Design review: a minibinder against a Paenibacillaceae leucine-rich repeat protein

The target is a leucine-rich repeat domain-containing protein from Paenibacillaceae, and the sequence used may be just one domain of it.

Target sequence: MKKYLAGLLITFVICLGLPGQAYMEASNQQPLAFEDFKLEQAIKSLLNKNDDESLTKEDLESLTDVPLSGKEIKSLQGLEYAVNVTTLELDSNQIEDIKPLRKLTKLTDLSILRNQINDLSPLAGLV

Starting minibinder, 85 residues: MEELEELLDLFVEALRQGREEESLEVAKEFAEEIEKNKDSPEAFPYVLRFGEEMHYLFKNVDFSPKFKKLIRDLIRSNIGKFKIK

The site runs from target T105 to V127. It takes in a short strand at D109 to S111, a largely polar loop through R114, Q116 and N118, and a helical stretch where L123 and L126 form a hydrophobic patch with neighbouring V127.

In the starting design, binder G80, L82's predecessor aside, the tail lies along the target strand: G80, F82 and I84 form backbone hydrogen bonds with target I112, L110 and T108, and binder K83 forms a salt bridge with target D109. Binder H55 and R76 meet the polar loop, while binder F44 and L48 cover the patch. Nothing here has been assayed, and all structures and effects on binding are a model's predictions. Each candidate is compared with the parent sequence, the best design up to that point.

1. Carrying G51V+I84R, the complex is predicted to be far less stable than with the parent sequence. In the parent, G51 in helix 3 only grazes target L120, and I84 in the tail rests against target T108 and L126. The candidate cannot be placed reliably on the target. A charge beside the hydrophobic patch may be responsible, or a branched side chain crowding the loop, but the two are not separated. Neither mutation is kept.

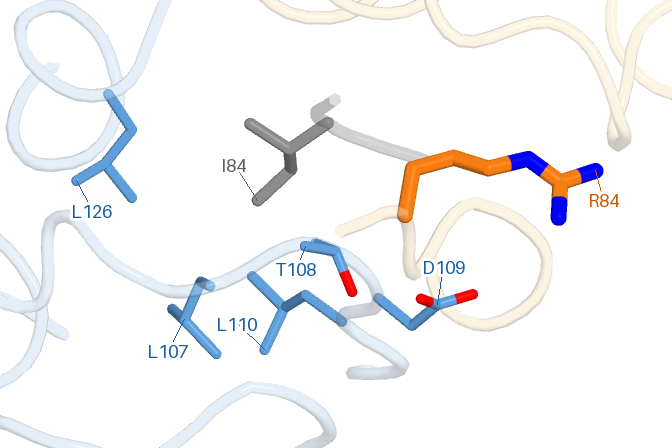
I84R laid onto the parent's pose near target L107, T108, L110 and L126, with the old side chain gray, the new one orange and target residues blue. In every panel, a dashed line is a polar contact in that particular model; the text counts only contacts that most of the models share.

2. With S77L in helix 4, the binder's predicted affinity holds about steady. Serine lies just within reach of target L113, and leucine only brushes L113 and R114, so the added hydrophobic surface probably finds little to cover. New contacts from binder F44 to target L126 and from binder R76 to target N115 bring no clear benefit, and S77 stays.

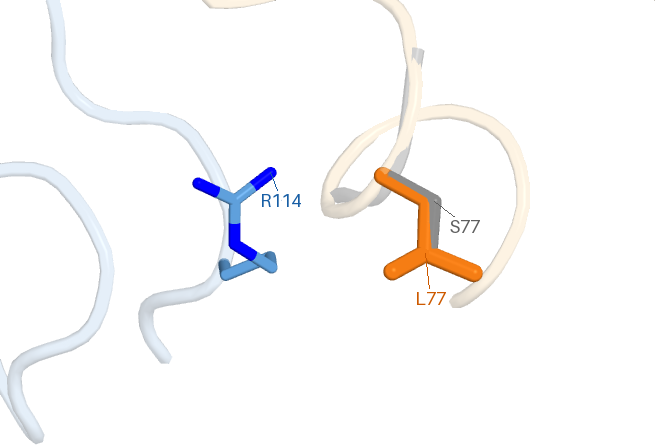
S77L beside target R114.

3. Swapped into the parent sequence, F82L boosts predicted binding. This position in the binder's strand keeps its backbone hydrogen bond to target L110 but gives up the ring's packing against target L110, I112 and L123. Elsewhere, binder F44 reaches target L126, binder I84 reaches target L110, and binder R72 hydrogen bonds to target N118. The smaller side chain may let the surrounding interface settle closer. F82L is carried forward.

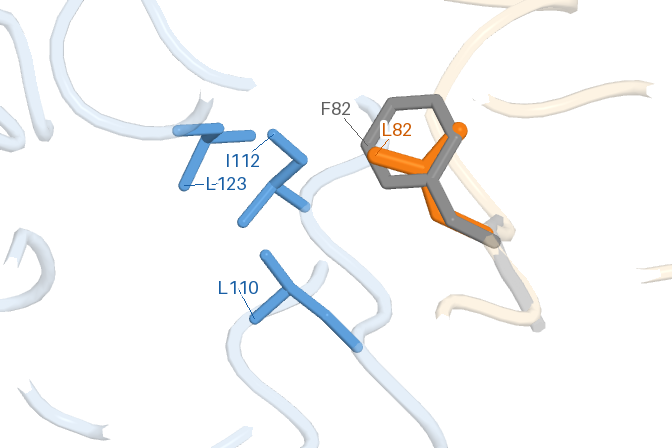
F82L with target L110, I112 and L123.

4. R76N pushes predicted binding downward. From helix 4, the arginine hydrogen bonds to target Q116 and N118 and pairs its backbone with target R114. Asparagine retains the backbone pairing but trades the other bonds for one to the backbone of target I117, and binder I84 loses touch with target L110. In this parent, the shorter polar side chain seems an incomplete substitute, so R76 remains.

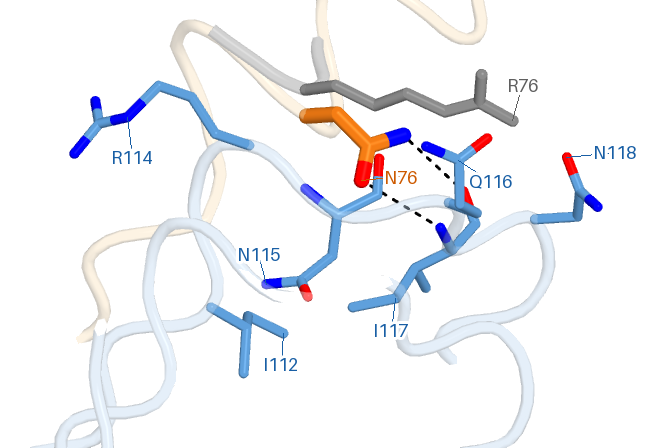
R76N against the target loop, including R114, Q116, I117 and N118.

5. With V47L+R76G, the modelled complex appears much less stable than the parent's. Position 47 in helix 3 hardly reaches target L120 as either residue. Glycine at 76 keeps only the backbone bond to target R114, losing the contacts with N115, Q116 and N118, and it may also loosen helix 4. That makes R76G the likelier cause, although neither mutation is tested alone. Both are dropped.

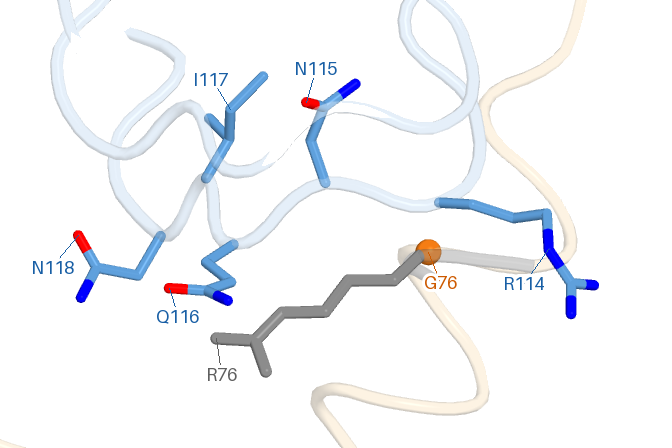
R76G with target residues R114 through N118.

6. When the binder is modified by L48E+R72S, its predicted affinity falls sharply. In the parent, L48 in helix 3 lies against target L123, and R72 in helix 4 hydrogen bonds to target N118. No dependable binding arrangement emerges for the candidate. Burying a carboxylate against the hydrophobic patch would plausibly be costly, though losing the arginine may contribute. The parent sequence stands.

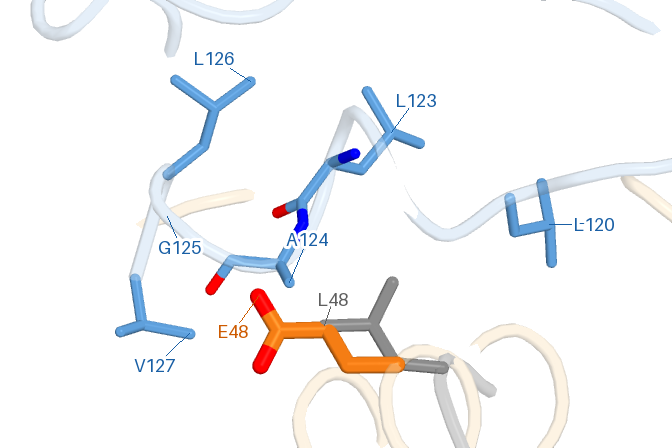
L48E near target L120, L123, A124, L126 and V127.

7. Introduced into the parent sequence, I79P severely impairs predicted binding. I79, in the loop between helix 4 and the binder's strand, only skims target L113, and proline makes no lasting contact. So small a local loss hardly explains the result. Proline may instead distort the backbone leading into the strand, which would fit binder I84 losing target L107 and binder F44 losing target L126. The mutation is discarded.

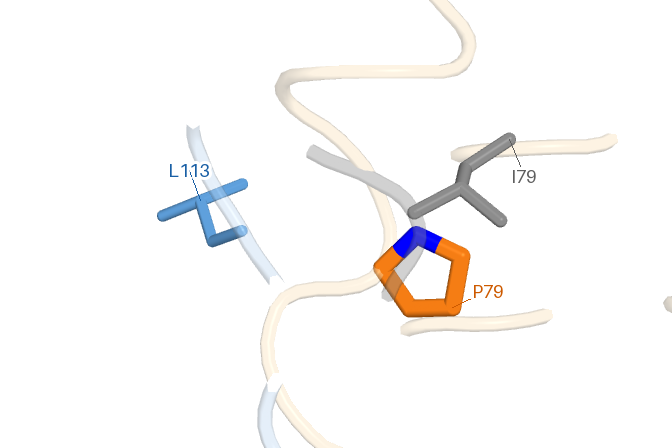
I79P beside target L113.

8. L48V+K85G moves predicted binding essentially nowhere. Valine at 48 still meets target L123 and adds A124 and V127, while binder P45 and E52 pick up target V127 and S121 respectively. Glycine at the binder's end gives up the lysine's hydrogen bond to the backbone of target T105. Gains and losses may cancel, or both mutations may matter little. Neither is adopted.

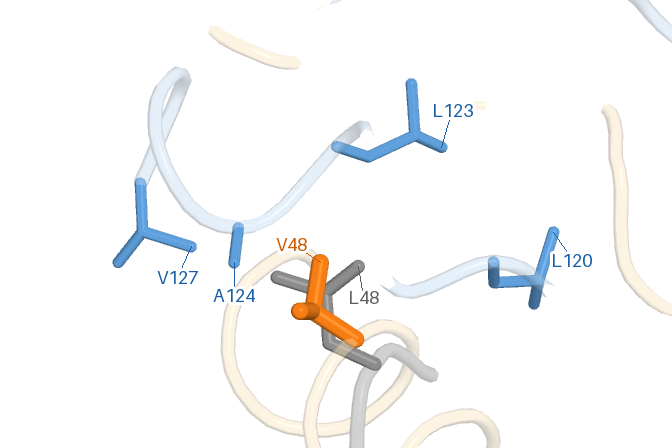
L48V with target L120, L123, A124 and V127.

9. Carrying R76L, the complex is computed to be far less stable than the parent's. Leucine preserves the backbone bond to target R114 and the contact with N115, but its side chain cannot hydrogen bond to Q116 or N118. As a single mutation, it suggests that this target loop needs polar partners and that hydrocarbon bulk cannot replace them. R76 is retained.

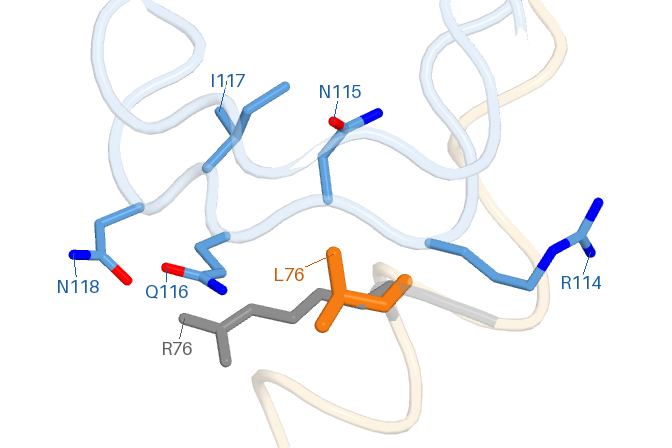
R76L facing target R114, N115, Q116, I117 and N118.

10. Modified by F44K, the binder shows a steep fall in predicted affinity. The parent's phenylalanine in helix 3 sits against target L126 and V127, whereas the lysine candidate has no trustworthy placement. A flexible, charged side chain is probably a poor cover for these nonpolar residues. F44 stays.

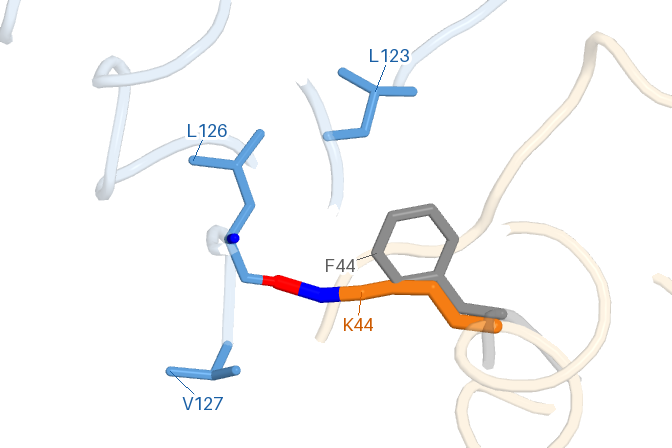
F44K near target L123, L126 and V127.

11. Placed in the parent sequence, R76F+N78Q greatly weakens predicted binding. Position 78 in helix 4 remains at the fringe of target L113 either way. Phenylalanine at 76 holds only the backbone bond to target R114, and binder R72 also loses its bond to target N118. The result fits a need for side-chain hydrogen bonding at 76, though a cost from N78Q cannot be excluded. Both are set aside.

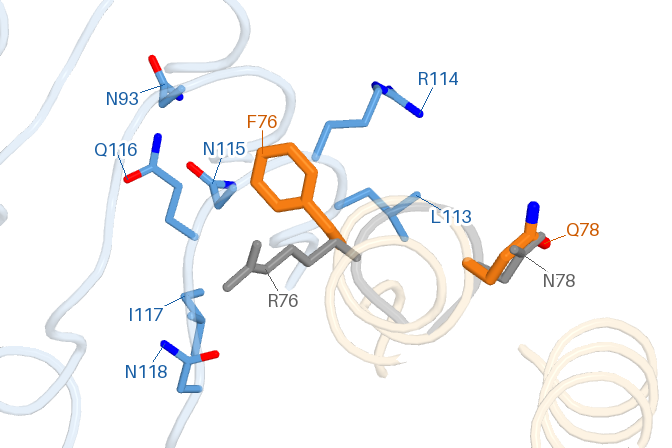
R76F+N78Q with target N93 and L113 through N118.

12. G51N pushes predicted binding upward. Where glycine in helix 3 scarcely reaches target L120, asparagine packs against it and hydrogen bonds to the backbone of target N118 and L120. Binder H55 gains packing with target N118, while binder R72 loses its bond there. The small amide appears to fill a gap and supply partners for exposed backbone groups, the latter being something valine cannot do. G51N joins F82L in the parent sequence.

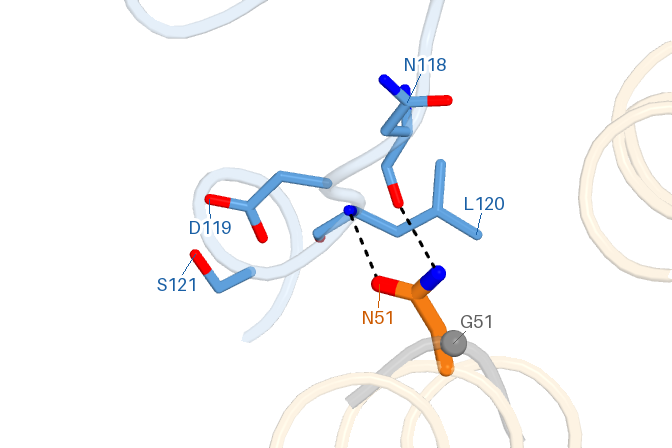
G51N with target N118, D119, L120 and S121.

13. With L48Y+H55Y, the modelled complex appears far less stable than the parent's. Both positions lie on helix 3, where L48 contacts target L123, and H55 bonds to the backbone of target N118 and leans on D119. The candidate's position on the target is too uncertain to read contacts from. Larger rings may stop the helix from seating, but either mutation could be responsible, and neither is kept.

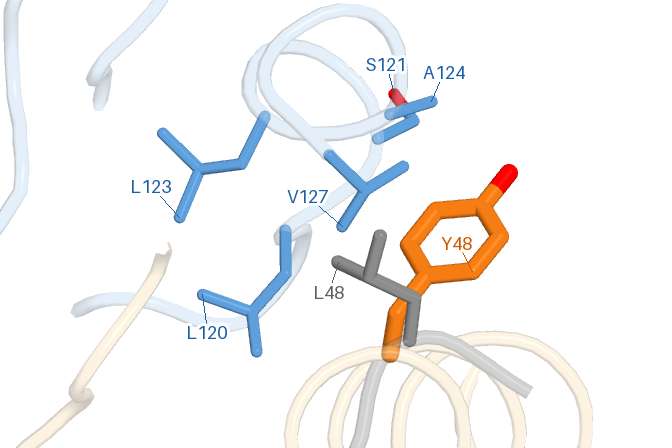
L48Y near target L120, S121, L123, A124 and V127.

14. When R76N is made in the parent that now carries N51, predicted affinity holds roughly steady. Asparagine replaces the arginine's hydrogen bonds to the side chains of target Q116 and N118 with one to the Q116 backbone, and it keeps a bond to the I117 backbone. Binder N51 shifts a bond from target N118 to D119, and binder I75 meets target I117. Since the same mutation is unfavourable in candidate 4, N51's extra hold on this loop may reduce the reliance on arginine. With no gain, R76 stays.

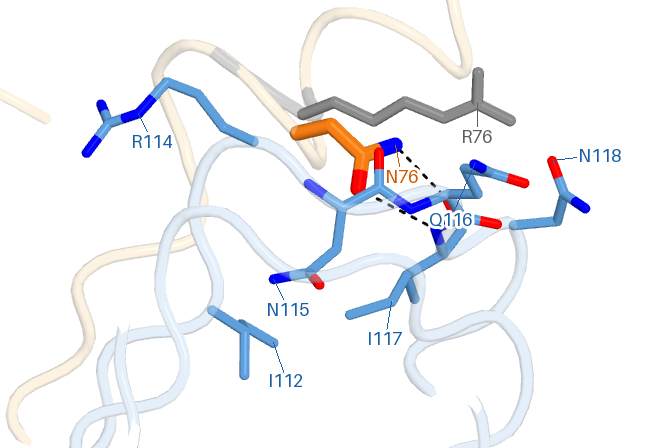
R76N with target I112 and R114 through N118.

15. Swapped into the parent sequence, F44L+I84Y strongly impairs predicted binding. F44 spans target L123, L126 and V127, whereas leucine reaches only V127. Tyrosine at 84 keeps the isoleucine's partners, target L107, T108, L110 and L126. Reduced coverage of the patch is the more visible loss, but the bulkier tyrosine may also fit less comfortably. The parent sequence is unchanged.

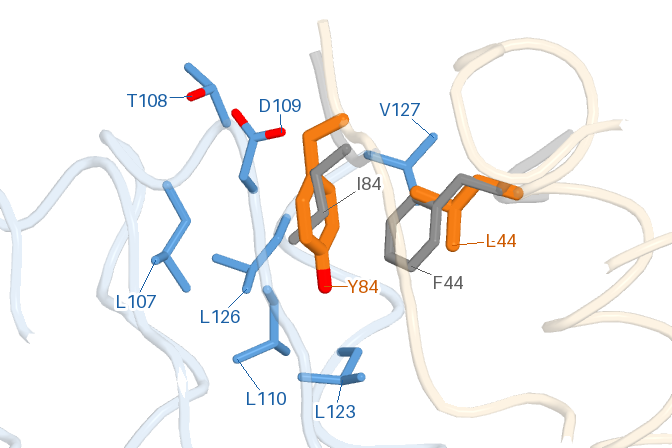
F44L+I84Y with target L107, T108, L110, L123, L126 and V127.

16. S77E+I79M moves predicted binding upward. In place of serine's faint contact with target L113, glutamate in helix 4 lies against target R114, where opposite charges may help, although no salt bridge is seen. Methionine at loop position 79 stays as marginal to target L113 as isoleucine. Binder N51 exchanges its bond to the target N118 backbone for one to D119, and binder H55 loses its packing against target N118. The gain cannot be assigned to either mutation alone, and both are kept.

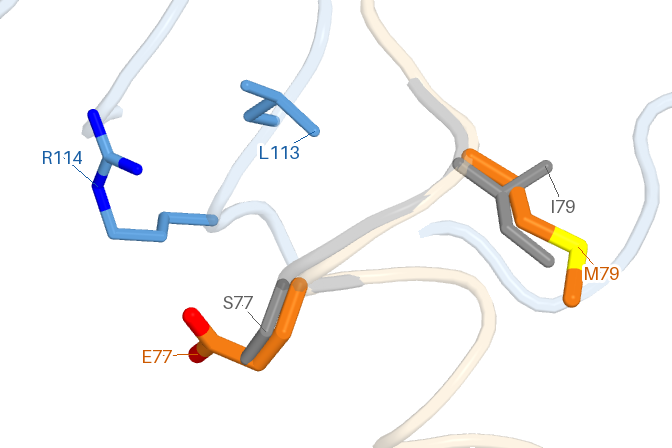
S77E+I79M beside target L113 and R114.

The best design overall is G51N+S77E+I79M+F82L. It is predicted to bind far better than the starting design, and its interface is modelled with confidence.

Final sequence: MEELEELLDLFVEALRQGREEESLEVAKEFAEEIEKNKDSPEAFPYVLRFNEEMHYLFKNVDFSPKFKKLIRDLIRENMGKLKIK

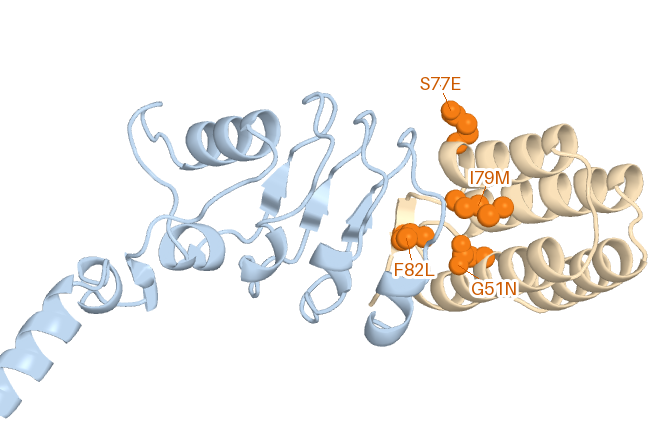
The whole final complex, with the target pale blue, the binder pale orange and the side chains that differ from the start as orange spheres.

At the target's hydrophobic patch, the predictions favour nonpolar cover: phenylalanine at binder 44 and a modest aliphatic residue at 48, either leucine or possibly valine. At the target's polar loop they favour hydrogen-bonding side chains, namely binder N51, H55 and R76, with asparagine matching arginine at 76 only in the parent that has N51. Binder E77 beside target R114 is favoured in combination with M79. Along the target strand, the preferred design keeps backbone pairing through binder G80, L82 and I84, with leucine outperforming phenylalanine at 82 and binder K83 opposite target D109.

The predictions argue against lysine at binder 44, a nonpolar side chain at 76 and proline at 79. Less certainly, because these come only from paired mutations, they also disfavour charge at 48 or 84, tyrosine at 48, 55 or 84, valine at 51, glycine at 76 and shrinking F44 to leucine.